Q: How can a small protein grip a surface where greasy side chains lie among charged ones? The target is an ankyrin repeat domain-containing protein from Ruegeria, and the binder is a 73-residue minibinder.

Target sequence: MSEDETQPRVKPDAPVSAKPPKFSELDVTGPAYYGDVAALDRRIADGIDINRTDEATGLSALHVAVGTNNLALTKTLVEEHGAEFFADRFGRWPSLIAIECEVSDELSDYIVSAEAQFLGLSDQD

Starting binder: SLEELLKEIAKDFTPEEIKEILKEAYRAWIKENFPGNYFPLNLGGDEPPEIDLESLEEYIRQAAEKYKAKKKQ

In silico complex, binder last:
């Protein structure tokens, strides 16, 4: 129990940590990191902007959902909560994070298509 | 900017085609700029290595041209 809590885990498929990263309780990135949809929904219902970013990184809930390989949450953020696409403080768009984190093909296909659609890159409309 | 480039490319490609172009470009660009295992969420406070974001646009243009040539076959 005492030996694994200090290992840094930066891969998107990291095991559940007993201690969360240091997120503000008002941020949406903490719930996104842990896939805690109920907490995320409560913060949205309380009026927290779904696009609010972690101060240190500029990551949004969408960036984090993508980077943690969570297709279901990613779809919820985009389709139900209207999450926007933008770069974090290091220039990483959600699509770049998907490729960097080597997420599933299904998620990378989804987020690249959704990002293109957000940017108005579809010639359908 | 990346946004402007993507809008330009969208004139010639469907969303599915744009997806394939971006995946090819990003994978090639990551290989060039992130040697080894870089973990992009950086929630532990580490900054990513210095990266050449301007070159990403060139990778996207090259991937789009390659894809366009493949469509002609």

A: It has to cover nonpolar patches on the target's helices and loops without stranding charges away from water. Every structure and binding effect described here is computed, not measured.

Q: The first round makes the substitution Y26S in the binder's second helix. Tyr26 hydrogen-bonds to target Ser95 and rests against Leu96 and Ile99. What happens?

A: The variant is predicted to bind more weakly, and has no reliable pose. Serine keeps a hydroxyl but probably cannot cover that nonpolar patch.

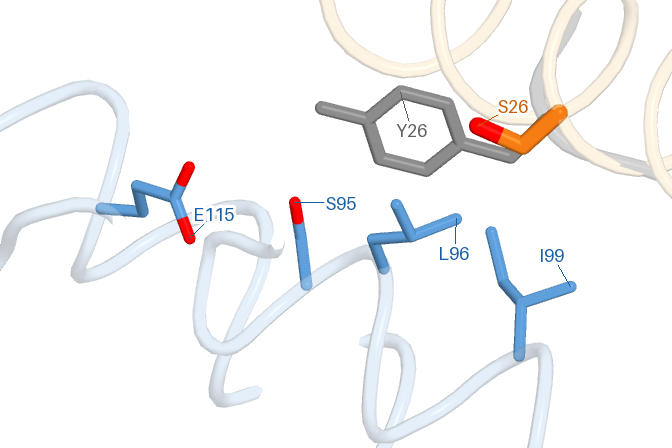
Y26S near target Ser95, Leu96 and Ile99, with the old side chain gray, the new one orange and target residues blue. Dashes in these pictures mark polar contacts in a single prediction; some don't hold up in repeat predictions, and the text doesn't count them.

Q: What about L6V, in the first helix, where Leu6 touches target Leu121?

A: Predicted binding is about the same. Valine still reaches Leu121, so a smaller nonpolar group seems adequate. The starting sequence remains the working design.

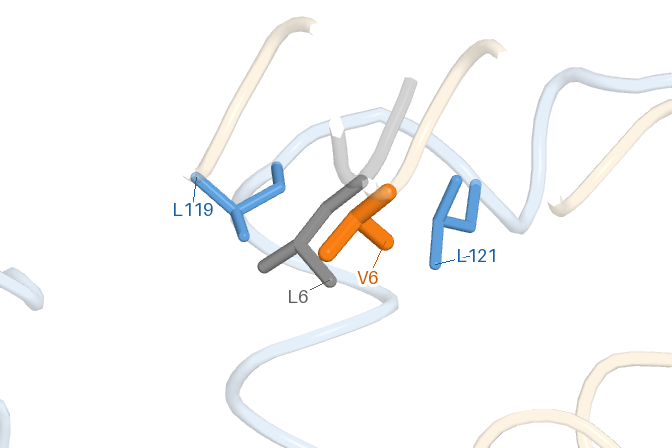
L6V beside target Leu119 and Leu121.

Q: I18V and F34S come together. Ile18, in the second helix, grazes target Val112 and Ala116, while loop residue Phe34 brushes Glu100.

A: The pair is a better predicted binder and becomes the working design. Neither new residue makes a steady contact, but the pose shifts, bringing binder Ile51 against target Arg92. The contacts offer no clear explanation, and neither substitution can be credited alone.

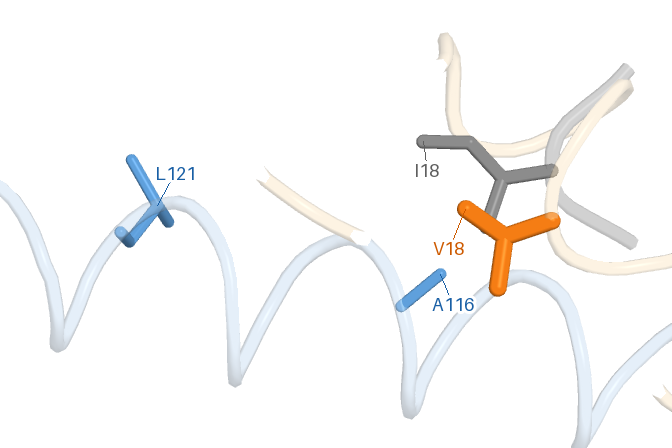
I18V with target Ala116 and Leu121.

Q: And E3N? Glu3, in the first helix, now lies against target Trp93.

A: This is expected to be a weaker binder, with its placement uncertain. Asparagine is shorter and less comfortable in helices, and either could matter.

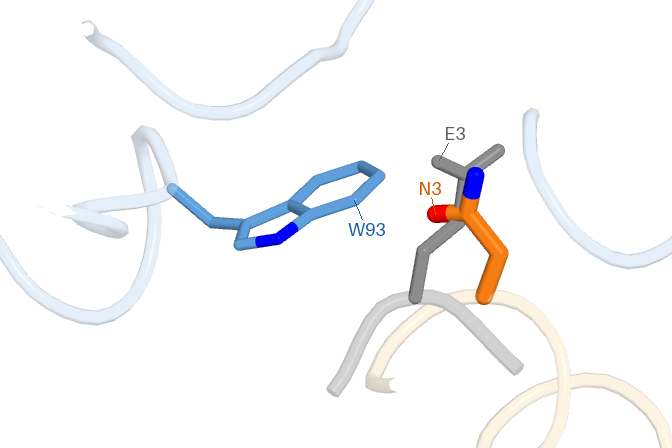
E3N near target Trp93, overlaid on the earlier pose.

Q: Next are L22A and I51F. Leu22, in the second helix, contacts target Val112, and loop residue Ile51 contacts Arg92 and Leu96.

A: The variant is predicted to bind far worse, and no dependable pose emerges. Alanine may leave a gap or phenylalanine may crowd the target, but this round cannot separate them.

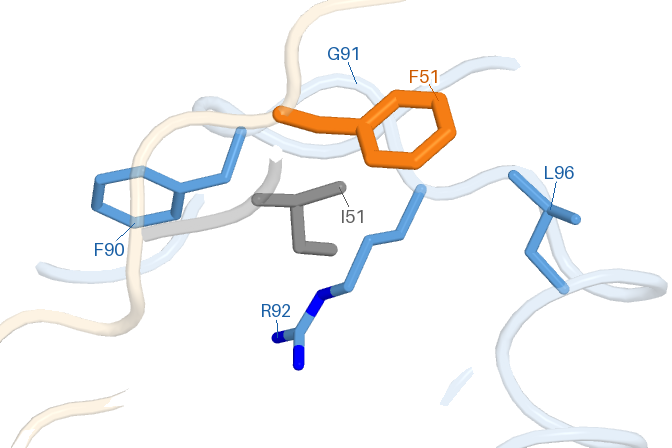
I51F with target Phe90, Gly91, Arg92 and Leu96.

Q: How does K19L fare? The binder's Lys19, in the second helix, sits against target Asp109 and Val112.

A: It is a poorer predicted binder, without a settled pose. Lysine plausibly suits this mixed spot by offering a carbon chain to the valine and a positive tip to the aspartate. Leucine offers only carbon.

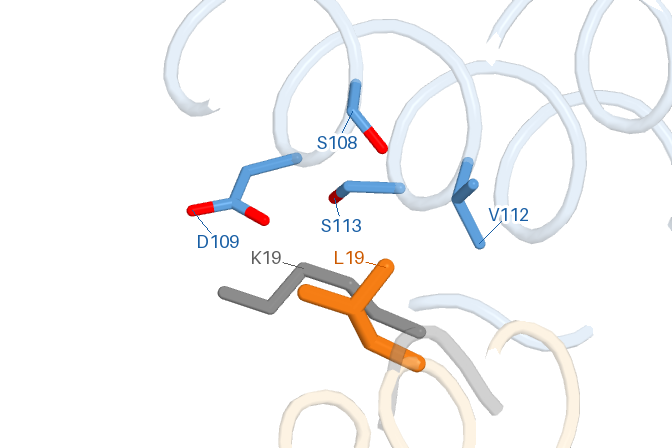
K19L beside target Asp109 and Val112.

Q: What does L43Y do in the binder's long loop, where Leu43 touches target Thr57?

A: The variant is predicted to bind more tightly and is carried forward. The pose moves, and Tyr43 meets target Pro21. Aromatic rings often pack well against proline, which may contribute.

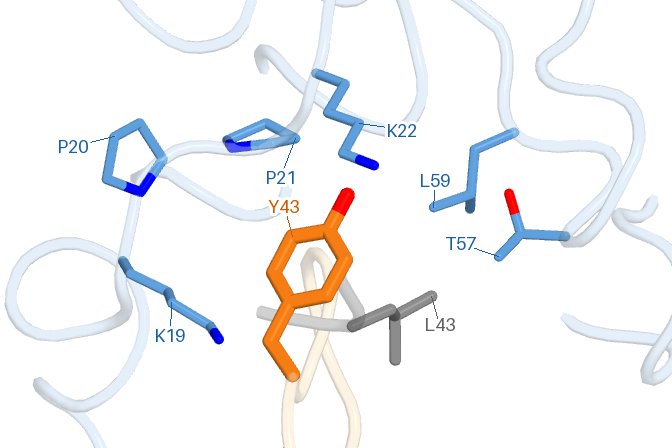
L43Y with target Pro20, Pro21, Thr57 and Leu59.

Q: In the same loop, Glu47 leans on target Phe90. What of E47D?

A: The prediction hardly changes, and Glu47 stays. Aspartate also touches Phe90, suggesting that the extra length matters little.

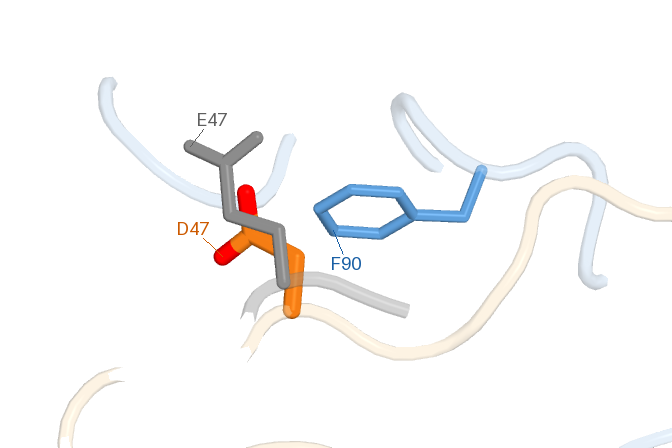
E47D beside target Phe90.

Q: Now I51E. Ile51 forms a backbone-to-backbone hydrogen bond with target Phe90 and packs against Gly91, Arg92 and Leu96.

A: This is expected to be a much weaker binder, and it finds no convincing pose. A pairing with Arg92 might look attractive, but the cost of putting a charge into a close-packed spot likely outweighs it.

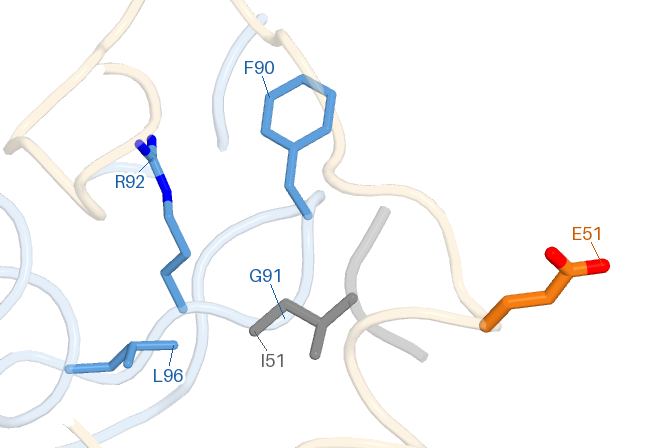
I51E near target Phe90, Gly91, Arg92 and Leu96, overlaid on the earlier pose.

Q: What about Y26H with I30F, both in the second helix? Tyr26 hydrogen-bonds to target Ser95, both residues cover Leu96 and Ile99, and Ile30 also reaches Glu100.

A: In the prediction, the pair scores far below the working design and cannot be placed reliably. Histidine is smaller and more polar than tyrosine, and phenylalanine is bulkier than isoleucine. Either or both could spoil the fit.

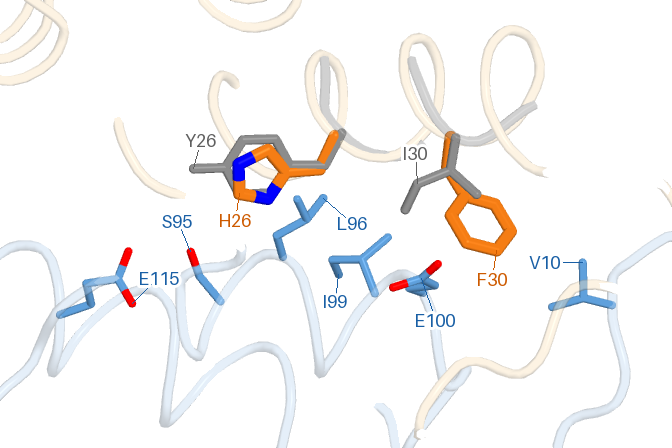
Y26H and I30F near target Ser95, Leu96, Ile99 and Glu100, overlaid on the earlier pose.

Q: And L22Y, replacing the leucine that contacts target Val112?

A: It is a far poorer predicted binder. Tyr22 hydrogen-bonds to target Ser95 and Glu115, but the pose shifts, binder Tyr26 loses its bond to Ser95, and binder Lys19 leaves Asp109. The larger ring apparently gains its bonds by disrupting its neighbors.

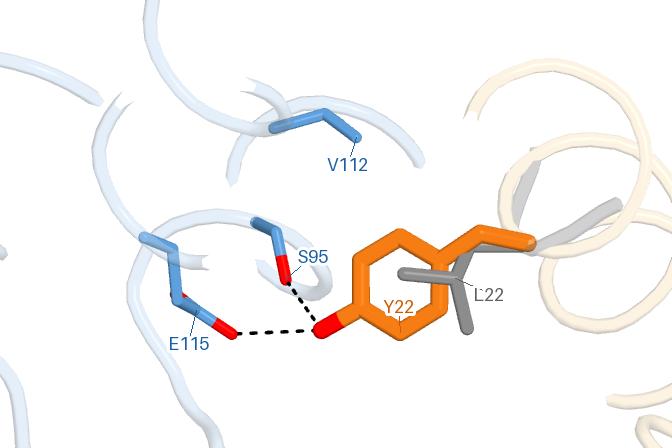
L22Y with target Ser95, Val112 and Glu115.

Q: How about I51V, where isoleucine holds the backbone bond to target Phe90 and touches Gly91, Arg92 and Leu96?

A: This variant is predicted to bind better and becomes the working design. Valine keeps those contacts except Leu96. As the pose shifts, binder Pro40 reaches target Arg9, and Tyr43 adds target Lys19 and Pro20. A smaller branched group may let the loop settle better. Tyr26 loses its hydrogen bond to Ser95, so that bond seems dispensable.

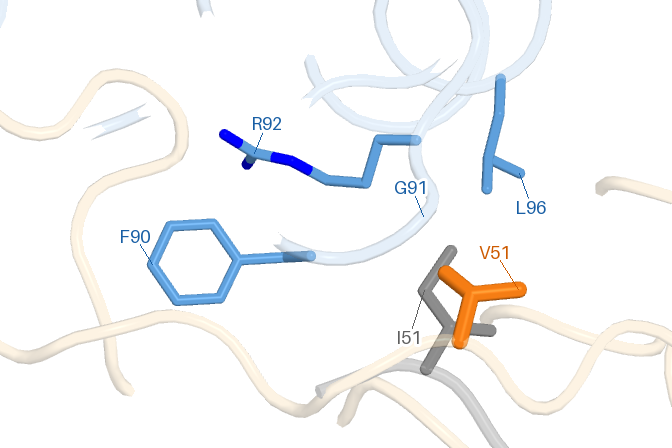
I51V with target Phe90, Gly91, Arg92 and Leu96.

Q: Arg27, in the second helix, rests on target Ile99. What follows from R27K?

A: Predicted binding stays about level, and arginine is retained. Lysine still touches Ile99, though the pose moves and some loop contacts change. Either long side chain appears to serve.

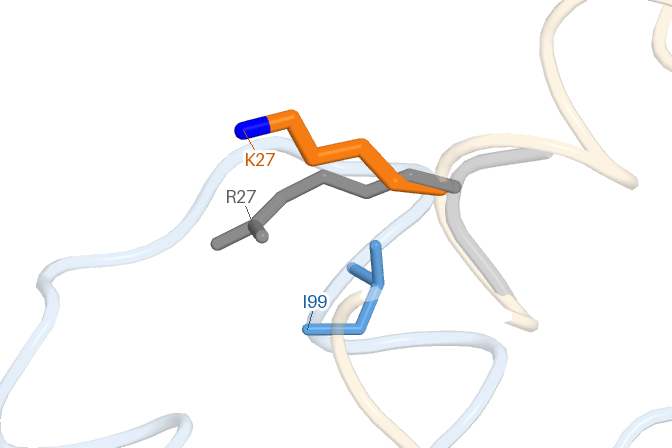
R27K beside target Ile99.

Q: N42S comes with Y43L in the long loop. Asn42 has no steady contact, while Tyr43 touches target Pro15, Lys19, Pro20 and Pro21.

A: The variant is expected to bind about as well and is not adopted. Neither new residue holds a contact, but in the shifted pose the backbone of binder Tyr38 hydrogen-bonds to target Glu100. That may compensate, and it suggests that Tyr43's earlier benefit depends on context.

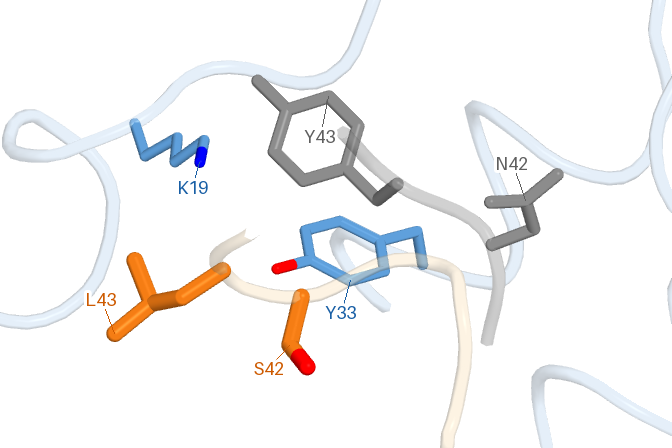
Y43L and N42S with target Lys19 and Tyr33, the old binder overlaid on the new pose.

Q: What about V51D? Val51 has the backbone bond to target Phe90 and lies against Gly91 and Arg92.

A: It is predicted to bind much more weakly, with no trustworthy pose. Aspartate is close to valine in size, so, as with glutamate, the charge is the likely problem.

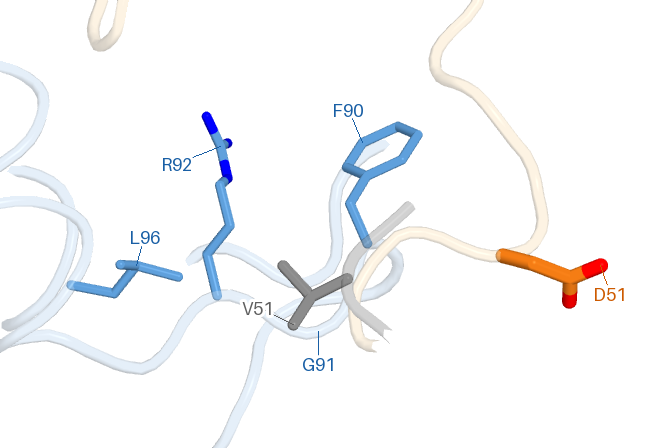
V51D near target Phe90, Gly91, Arg92 and Leu96, overlaid on the earlier pose.

Q: E3R and L6V are paired in the first helix. Both old residues now touch target Leu119, and Leu6 also meets Leu121.

A: The pair is expected to be a stronger binder and is kept. In a shifted pose, Arg3 contacts target Leu119 and Ser122, while Val6 contacts Ala116 and Leu119. Arginine's reach and charge may suit this acidic end of the target. L6V alone made little difference, which points toward Arg3, but that was in an earlier design, so the credit is uncertain.

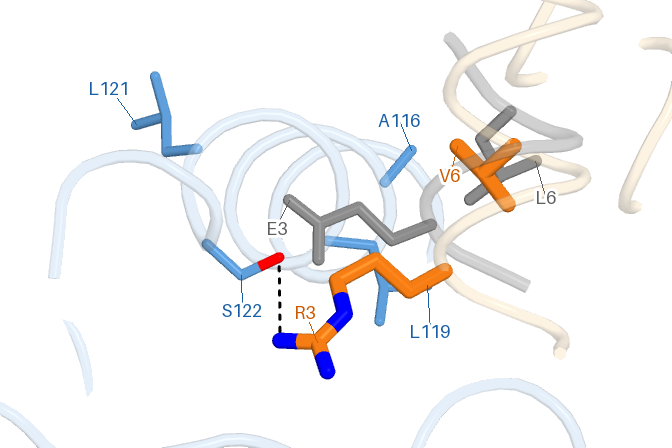
E3R and L6V with target Ala116, Leu119, Leu121 and Ser122.

Q: Which design comes out best overall?

A: The one just described, carrying E3R, L6V, I18V, F34S, L43Y and I51V. It is a far better predicted binder than the start, and its interface is modelled with confidence.

Final binder: SLRELVKEIAKDFTPEEVKEILKEAYRAWIKENSPGNYFPLNYGGDEPPEVDLESLEEYIRQAAEKYKAKKKQ

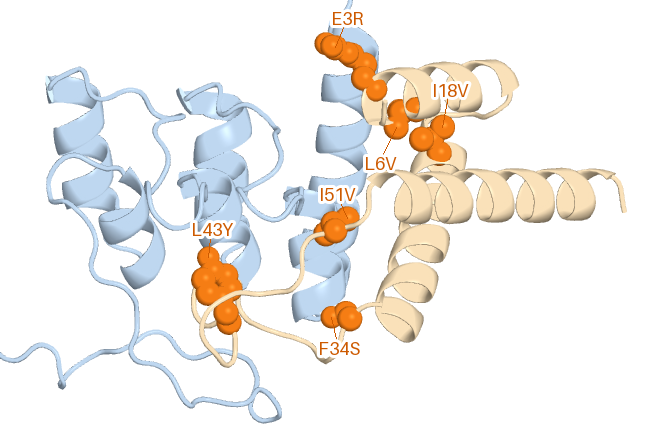
The whole final complex, with the target pale blue, the binder pale orange and side chains that differ from the start as orange spheres.

Q: What does this target want from a binder?

A: The predictions favor a largely nonpolar helical face with positive charges alongside. On the binder, that means Leu22 against target Val112, and Tyr26 with Ile30 over target Leu96 and Ile99. Binder Lys19 and Lys23 pair with target Asp109. In the first helix, a long side chain at position 3 and a modest nonpolar one at 6 cover target Leu119.

In the loop, the predictions favor a small, branched, nonpolar residue at binder position 51, whose backbone bonds to target Phe90. Binder positions 27 and 47 tolerate conservative swaps, and tyrosine at 43 appears helpful but replaceable.

They disfavor acidic residues at binder position 51, tyrosine at 22, serine at 26, asparagine at 3 and leucine at 19. New hydrogen bonds do not appear to repay the loss of a well-fitted interface.